The target was ribonuclease P protein component 4 from Candidatus Bathyarchaeota archaeon.

Target sequence: MGGKLFKEIATEIIRDLLNRAEKIIKEDKDLSLAKRYAKLALDISTKCRIKLSYVSPHIICKKCETIMIPGKTCTIRIRSKRFKHLVITCLVCGRKIRKPVIY

Starting antibody Fv, numbered sequentially along each chain: VH: QVQLVQSGAEVKKPGASVKVSCKASGYNGFILANHWVRQAPGQGLEWIGKISPLKGDTHFNQKFEDRATLTVDRSTSTVYMELSSLRSEDTAVYYCAKLLPDLRLYWGQGTTVTVSS VL: DIQMTQSPSSLSASVGDRVTITCRTSGNDDDDFAWYQQKPGKAPKLLIYNTDNLDDAVPSRFSGSGSGTDYTLTISSLQPEDFATYYCQHLSEDSITFGGGTKVEIK

In silico complex, binder last:
């Protein structure tokens, strides 16, 4: 009971931090501040054992801790040589994230 | 829009070091991944390395690993490439370049470094 | 380390000829591939990015193709201003690799 309420509060904090980070990037504001918010959200998710993919659609580059916003901090390409998938490239550090296209 | 301005031409003696600056301005230009490329007279393009300005993480061409250093000054939105133990074959134009949203590179104007006795 | 083999190293052709330059790479199929033109005394100029996308103001006689390990730049009808050296470029998550270049001489 208490553990469930604690995770619900942490989940809402994570979502708020990620939404603030997204807004900063979309408004062409301080990317370092957006990174700090994304890092705080990651730290909370780890400490509270919350899987980030369950609570937010946002993707965060694990290497540079930048929230991935298409056209701002990342580029998305569709590749299909072996199977259809997305390649998300971080423009800050160059790391690629690959996701299958699920029908 | 991204703008990249590099420091001016350098003349150095063998054994010295050179430090080339690349100041970024415009939308997110400082934050985007920074690459360094050189071209010796009559020769091809040669990648030196990259720096990710937010964390300062670097990755180098093996050829330059022992002599090249990439650094960031956040207060001036400037990245630096330092090459030590210069030889005559290090004479080249040195370019900084930033990764754009469509994965094209935006290139600085180039910095000529001449190494001679 | 990514291996990059550009061929030929040089070629001579007449105005109006179809010219083909190739690069073979050991790089990842997912990575971005580009082509540059460089004229003597000038900085490199981007022609093609993401395999087959022409950069702004690049004439339509230039085209790119390829996937996996094999990539091609084609000039459908060579013009006098196309005398230059051409470079392929592979962009991985960690590095950039350039081909050795192809010098195109016009007869």

All structures and binding changes were computational predictions, not laboratory measurements.

Heavy-chain P to M at position 101, in CDR-H3, gave much weaker predicted binding than the starting design. P101 had rested against target L91, and the variant could not be placed reliably on the target. Proline restricts the backbone, so a long, flexible methionine may have loosened the loop or crowded this contact.

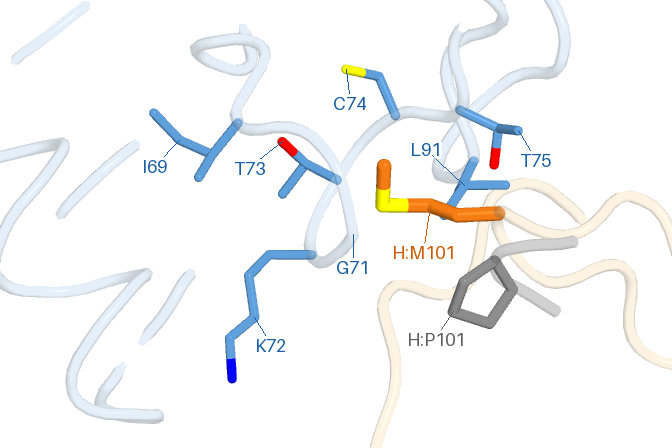
Heavy-chain P to M at position 101, overlaid on the parent pose near target G71, T75 and L91, with the old side chain gray, the new one orange and target residues blue. Here and below, any dashes link polar atoms that lie close in one sampled model; a bond that most other predictions lack is treated as absent in the text.

Heavy-chain D to G at position 102 probably left the binder holding the target more tightly. The backbone of this CDR-H3 residue kept its hydrogen bond to target R77 and gained one to target T75. Because the main chain made these contacts, glycine's flexibility may have let it settle closer to the target strand. This variant became the parent sequence, the best design so far and the basis for further mutation.

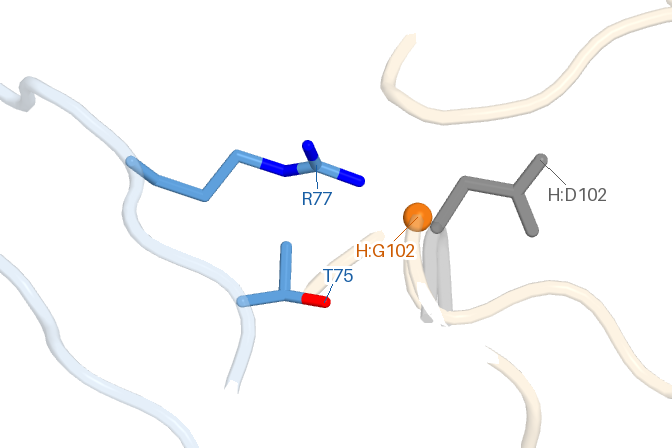
Heavy-chain D to G at position 102, with target T75 and R77.

With light-chain D to V at position 32, predicted engagement with the target faded sharply. D32, in CDR-L1, had formed salt bridges with target R77 and R79, and no dependable complex was obtained without it. Valine cannot pair with arginine in this way, suggesting that the acidic group was an important anchor.

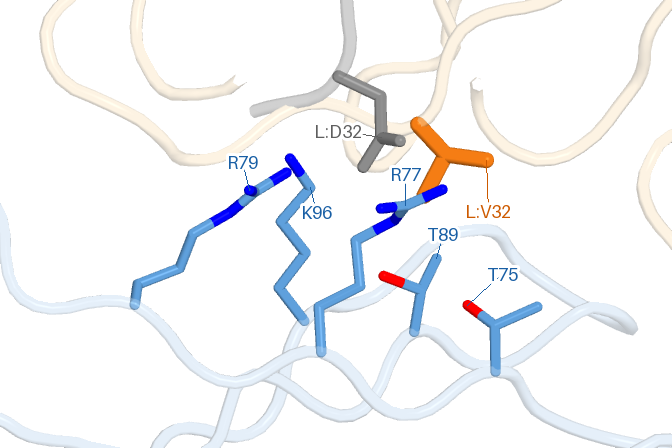
Light-chain D to V at position 32, with target R77, R79 and K96.

The binder was modified by heavy-chain K to W at position 50 and light-chain Y to D at position 49, and its predicted affinity fell. In CDR-H2, W50 lay against target C93, removing the like-charge pairing of K50 with target K63 but also its hydrogen bond to the C93 backbone. Light-chain framework position 49 only grazed target R77 with either residue, so the added acid found no salt bridge. Neither mutation could be singled out as the cause.

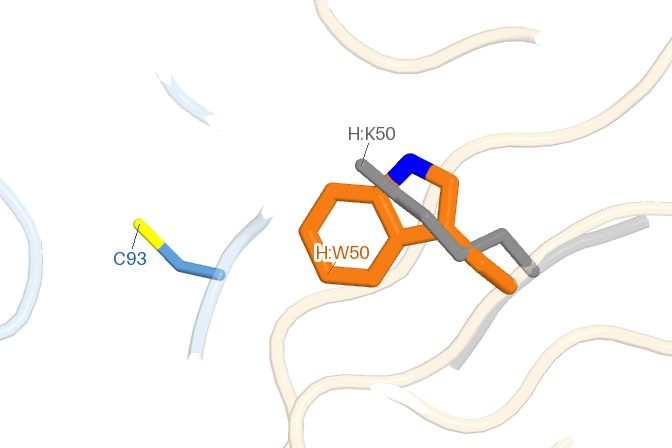
Heavy-chain K to W at position 50, with target C93.

Predicted binding with heavy-chain P to L at position 101 and light-chain N to H at position 50 worsened greatly. P101 had contacted target G71 and L91, while N50, in CDR-L2, had hydrogen-bonded to target R77 and R79. The variant's placement was uncertain. The result agreed with the earlier methionine substitution in suggesting a need for proline, although histidine may also have disturbed the arginine contacts.

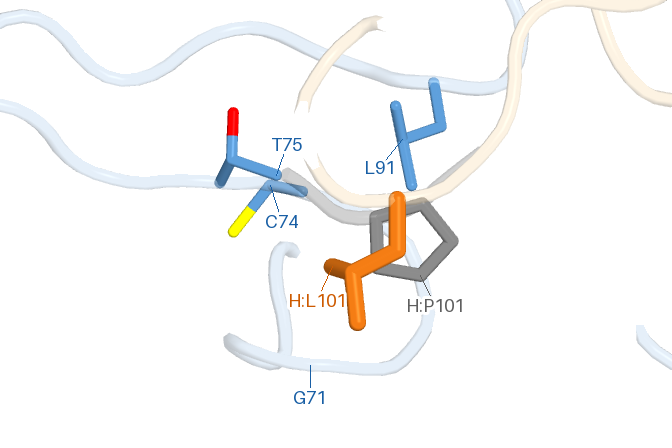
Heavy-chain P to L at position 101, with target G71, T75 and L91.

Heavy-chain L to I at position 99 was roughly equivalent to the parent sequence in predicted binding. Both side chains lay against target L91, so this CDR-H3 site appeared to tolerate a change in branching when size and hydrophobicity were preserved. The parent sequence was retained.

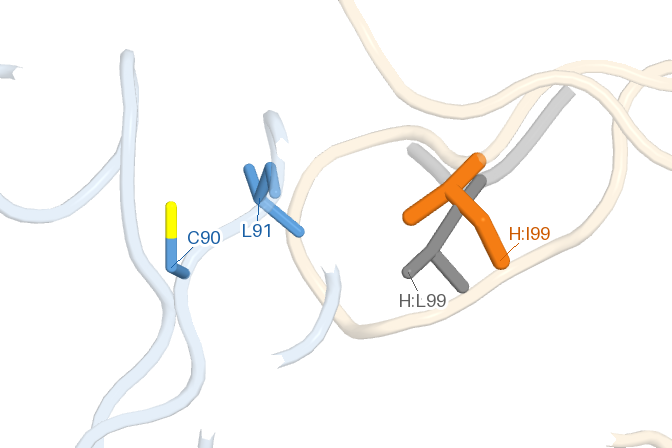
Heavy-chain L to I at position 99, with target C90 and L91.

Heavy-chain S to R at position 52 probably left the binder attached far less tightly. The small CDR-H2 serine had sat against target C93, and the variant yielded no trustworthy arrangement. Arginine was plausibly too long for this space, and it brought positive charge to an already basic surface.

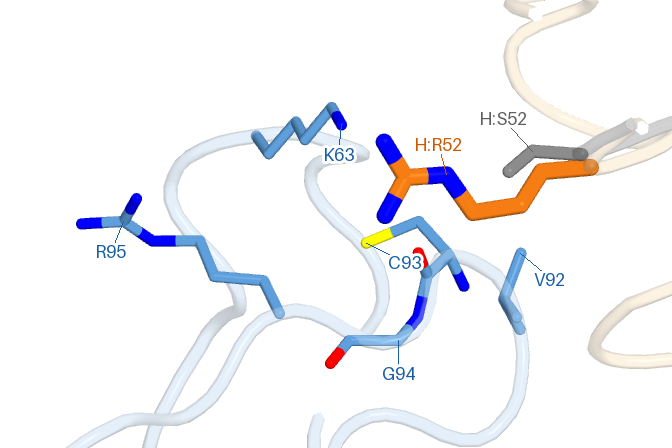
Heavy-chain S to R at position 52, overlaid on the parent pose near target K63, V92, C93 and R95.

For heavy-chain H to D at position 59 together with light-chain E to Y at position 93, engagement likely declined. H59 had only brushed target K63, and D59 made no consistent contact. In CDR-L3, E93 had lain along target R95 and K96 and hydrogen-bonded to the K96 backbone, whereas Y93 merely skimmed target C93 and G94. Losing an acidic residue beside basic ones was a plausible cause, though the mutations were not separated.

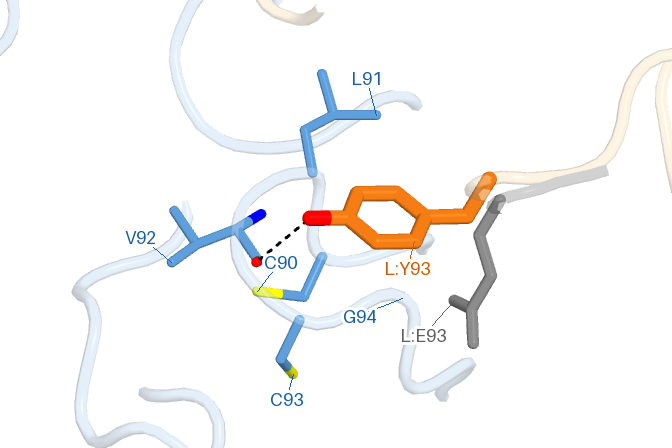
Light-chain E to Y at position 93, with the parent binder overlaid on the variant's pose near target C93 and G94.

When heavy-chain K to F at position 55 was combined with heavy-chain G to D at position 102, predicted affinity dropped steeply. K55, in CDR-H2, had contacted target C64 and hydrogen-bonded to the target K63 backbone, despite lying near the like charge of target K35. No reliable complex emerged. Restoring D102 undid the earlier gain, but the starting design had formed an interface with that residue, so the rigid, nonpolar F55 probably contributed as well.

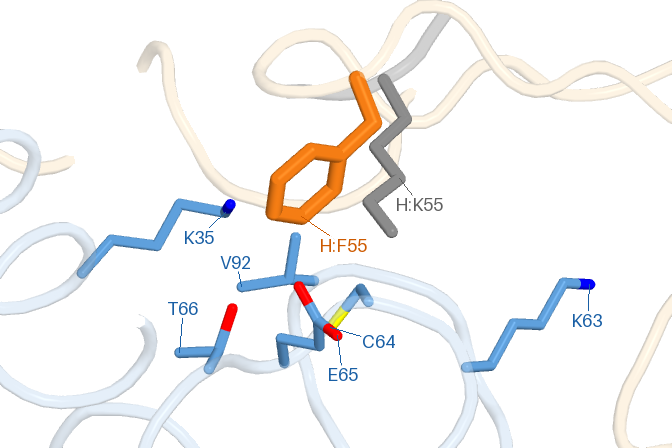
Heavy-chain K to F at position 55, with target K35, K63, C64 and E65.

Computed binding with heavy-chain S to W at position 52 deteriorated severely. The serine's close contact with target C93 gave way to a model with no well-defined binding position. Since a neutral aromatic residue fared as poorly as arginine, bulk seemed the more likely shared problem.

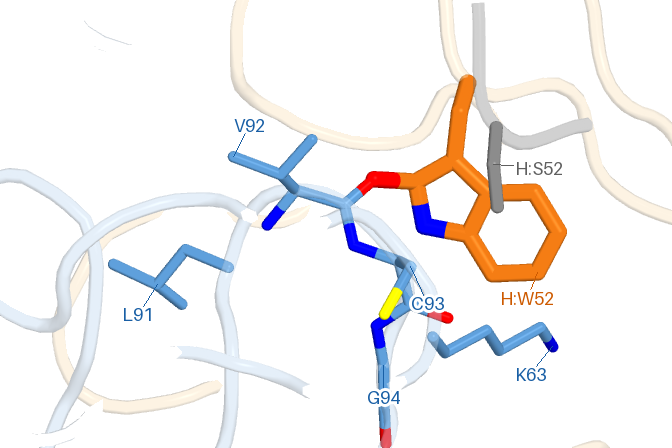
Heavy-chain S to W at position 52, with target V92, C93 and G94.

Light-chain D to G at position 29 was about level with the parent sequence in predicted strength. D29, in CDR-L1, had made a salt bridge with target K81 and a backbone hydrogen bond to target R79, while G29 only just reached R79. These interactions appeared dispensable, at least with glycine in place. The mutation was not carried forward.

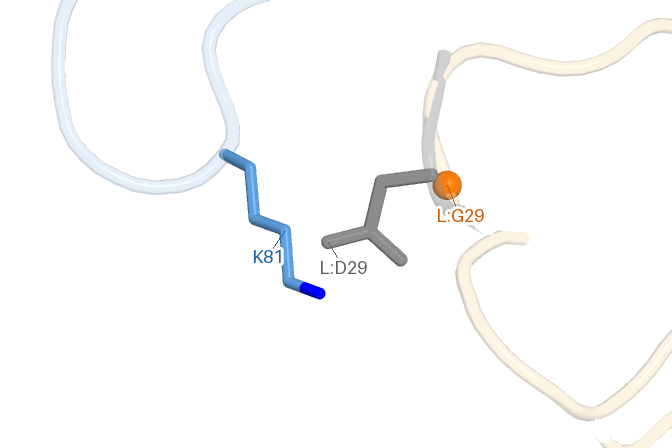
Light-chain D to G at position 29, with target K81.

Heavy-chain L to S at position 32, paired with heavy-chain D to G at position 57, probably loosened the binder's hold. S32, in CDR-H1, still touched target L91 but offered less hydrophobic surface than leucine. In CDR-H2, G57 lost the aspartate's salt bridge with target K63 and supplied nothing in its place. Either loss could have mattered.

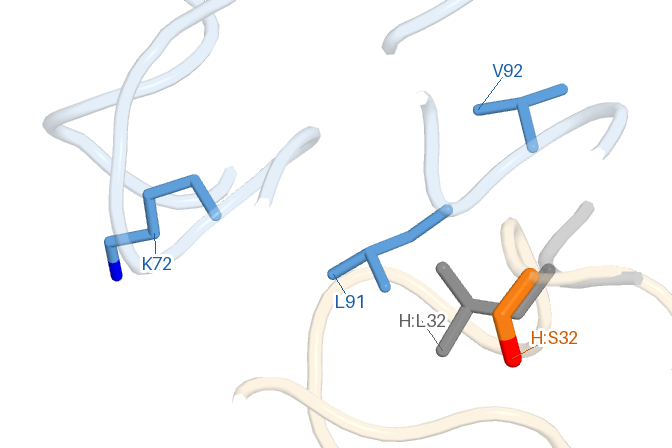
Heavy-chain L to S at position 32, with target K72, L91 and V92.

With light-chain D to A at position 29, engagement was predicted to weaken. A29 made no persistent target contact, and the neighboring light-chain D30 and D31 gained backbone hydrogen bonds to target R79 and R77, respectively. Loss of the salt bridge to target K81 was an insufficient explanation, because glycine had lost it without penalty. Alanine may instead have favored a less suitable loop shape.

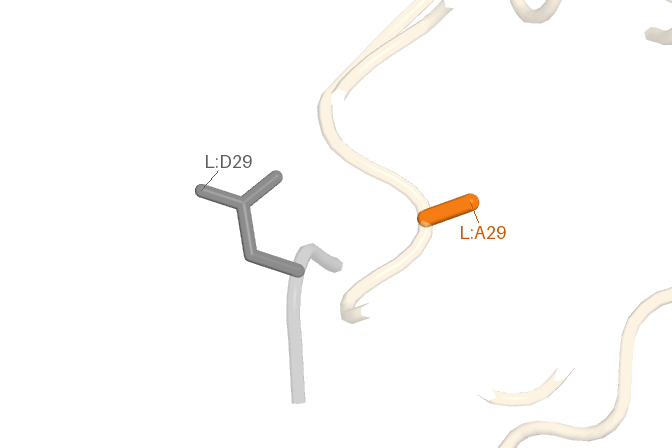
Light-chain D to A at position 29, with the parent binder overlaid on the variant's pose and no target residue near enough to draw.

The binder received heavy-chain K to R at position 50 and light-chain N to L at position 28, and its modelled affinity fell substantially. R50 remained near the positive charge of target K63 but, like tryptophan earlier, lacked the hydrogen bond to the target C93 backbone. Light-chain position 28 went from no regular contact to a marginal one with target K81. Heavy-chain G102 and light-chain N50 both lost hydrogen bonds to target R77, suggesting a wider disturbance that new light-chain contacts with target K96 did not offset.

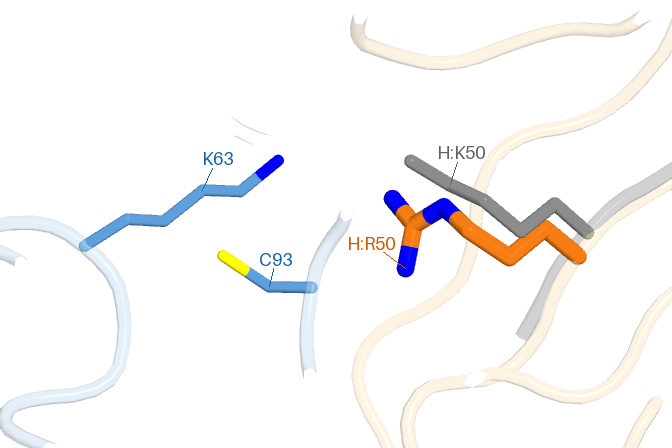
Heavy-chain K to R at position 50, with target K63 and C93.

Predicted binding with heavy-chain N to T at position 28 and heavy-chain S to Q at position 52 worsened. T28, in CDR-H1, preserved a hydrogen bond to target D28 but lost contact with target L31. Q52 reached target V92 as well as C93, while heavy-chain K55 lost contact with target C64 and light-chain N50 lost its hydrogen bond to target R79. The result again fitted limited room at position 52, although threonine's share was unknown.

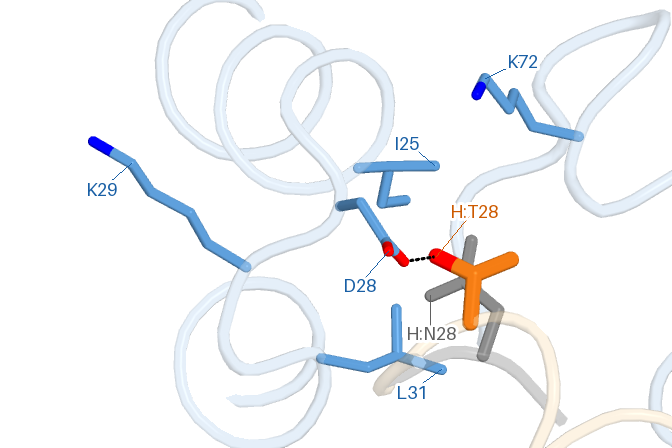
Heavy-chain N to T at position 28, with target D28, K29 and L31.

Heavy-chain D to Y at position 57 was stronger than the parent sequence in predicted binding. The salt bridge with target K63 was replaced by tyrosine lying against that lysine, whose long aliphatic portion suits an aromatic ring. Heavy-chain Y27 also shifted from target D28 to the helical residues L31 and S32, and heavy-chain N28 gained a hydrogen bond to the L31 backbone. Surface contact at position 57 thus seemed more useful than charge pairing. This variant became the parent sequence.

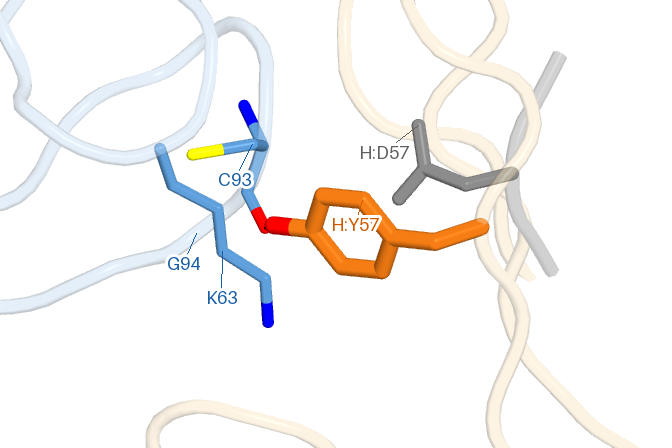
Heavy-chain D to Y at position 57, with target K63, C93 and G94.

Heavy-chain G to F at position 29, together with heavy-chain A to L at position 33, probably tightened binding further. In CDR-H1, position 29 had no sustained target contact before or after. L33 kept the main-chain hydrogen bond with target L91 and the contact with target C93, but lost the hydrogen bond with target V92. Heavy-chain K50 lost its bond to the C93 backbone, while light-chain N28 and D29 gained backbone hydrogen bonds to target K81 and R98, respectively. The local contacts did not explain the gain, which could not be assigned to either mutation. Both entered the parent sequence.

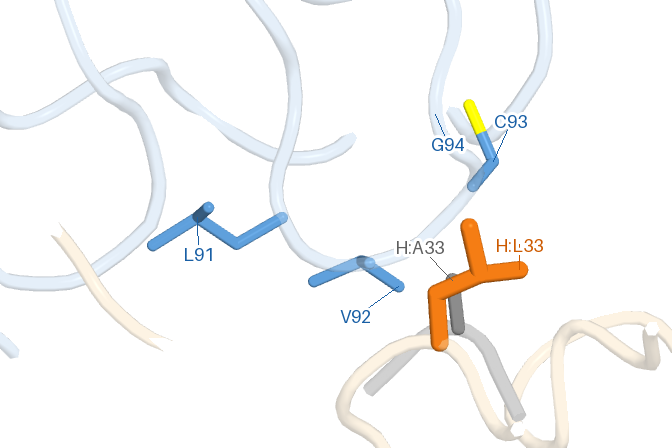
Heavy-chain A to L at position 33, with target L91, V92 and C93.

With light-chain N to W at position 50, engagement likely diminished. Tryptophan still lay against target R77 but lost the asparagine's hydrogen bonds to target R77 and R79, and heavy-chain G102 also lost its bond to R77. New salt bridges from light-chain D30 and D32 apparently did not compensate. Together with the histidine variant, this suggested that the arginines favored a compact polar partner over a ring.

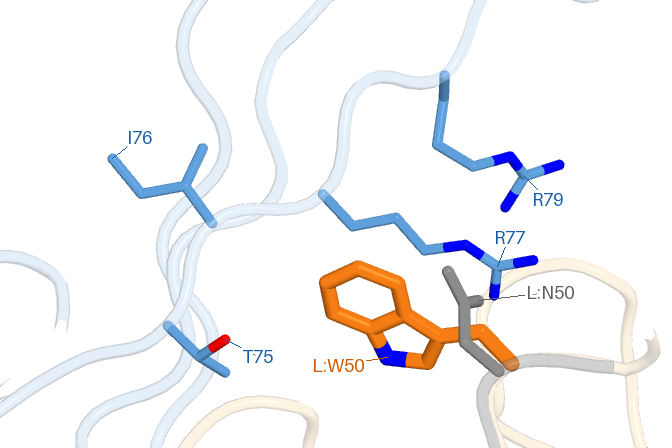
Light-chain N to W at position 50, with target T75, R77 and R79.

The best design carried four heavy-chain mutations: G to F at position 29, A to L at position 33, D to Y at position 57 and D to G at position 102. Its predicted binding was far stronger than that of the starting design, and its interface was modelled with confidence.

Final sequence: VH: QVQLVQSGAEVKKPGASVKVSCKASGYNFFILLNHWVRQAPGQGLEWIGKISPLKGYTHFNQKFEDRATLTVDRSTSTVYMELSSLRSEDTAVYYCAKLLPGLRLYWGQGTTVTVSS VL: DIQMTQSPSSLSASVGDRVTITCRTSGNDDDDFAWYQQKPGKAPKLLIYNTDNLDDAVPSRFSGSGSGTDYTLTISSLQPEDFATYYCQHLSEDSITFGGGTKVEIK

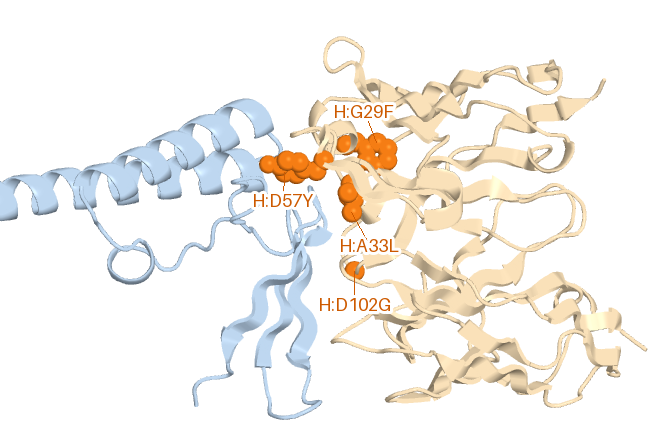
The final complex, with the target pale blue, the binder pale orange and the side chains that differ from the starting design shown as orange spheres.

Overall, the predictions favored a heavy chain that fitted closely around the target loop from L91 to C93. Heavy-chain L32, L33, L54, L99 and P101 supplied nonpolar contact there, with isoleucine tolerated at position 99 and a small serine preferred at position 52. Heavy-chain Y27, N28 and I31 covered target L31. Tyrosine was favored over aspartate at heavy-chain position 57, against target K63, and glycine at heavy-chain position 102, where the backbone bonded to target T75 and R77.

On the target's basic strands, the predictions favored acidic and compact polar light-chain residues: D32 and N50 against target R77 and R79, D30 against target H85 and R98, and probably E93 beside target R95 and K96. They disfavored enlarging heavy-chain S52, replacing heavy-chain P101, and placing a nonpolar residue at light-chain position 32 or a bulky ring at light-chain position 50. Alanine was also disfavored at light-chain position 29, and replacements of heavy-chain K50 and K55 fared poorly, though only in combination with other mutations. Salt bridges differed in apparent value: those to target R77 and R79 seemed worth preserving, whereas those to target K63 and K81 could be given up with a suitable replacement.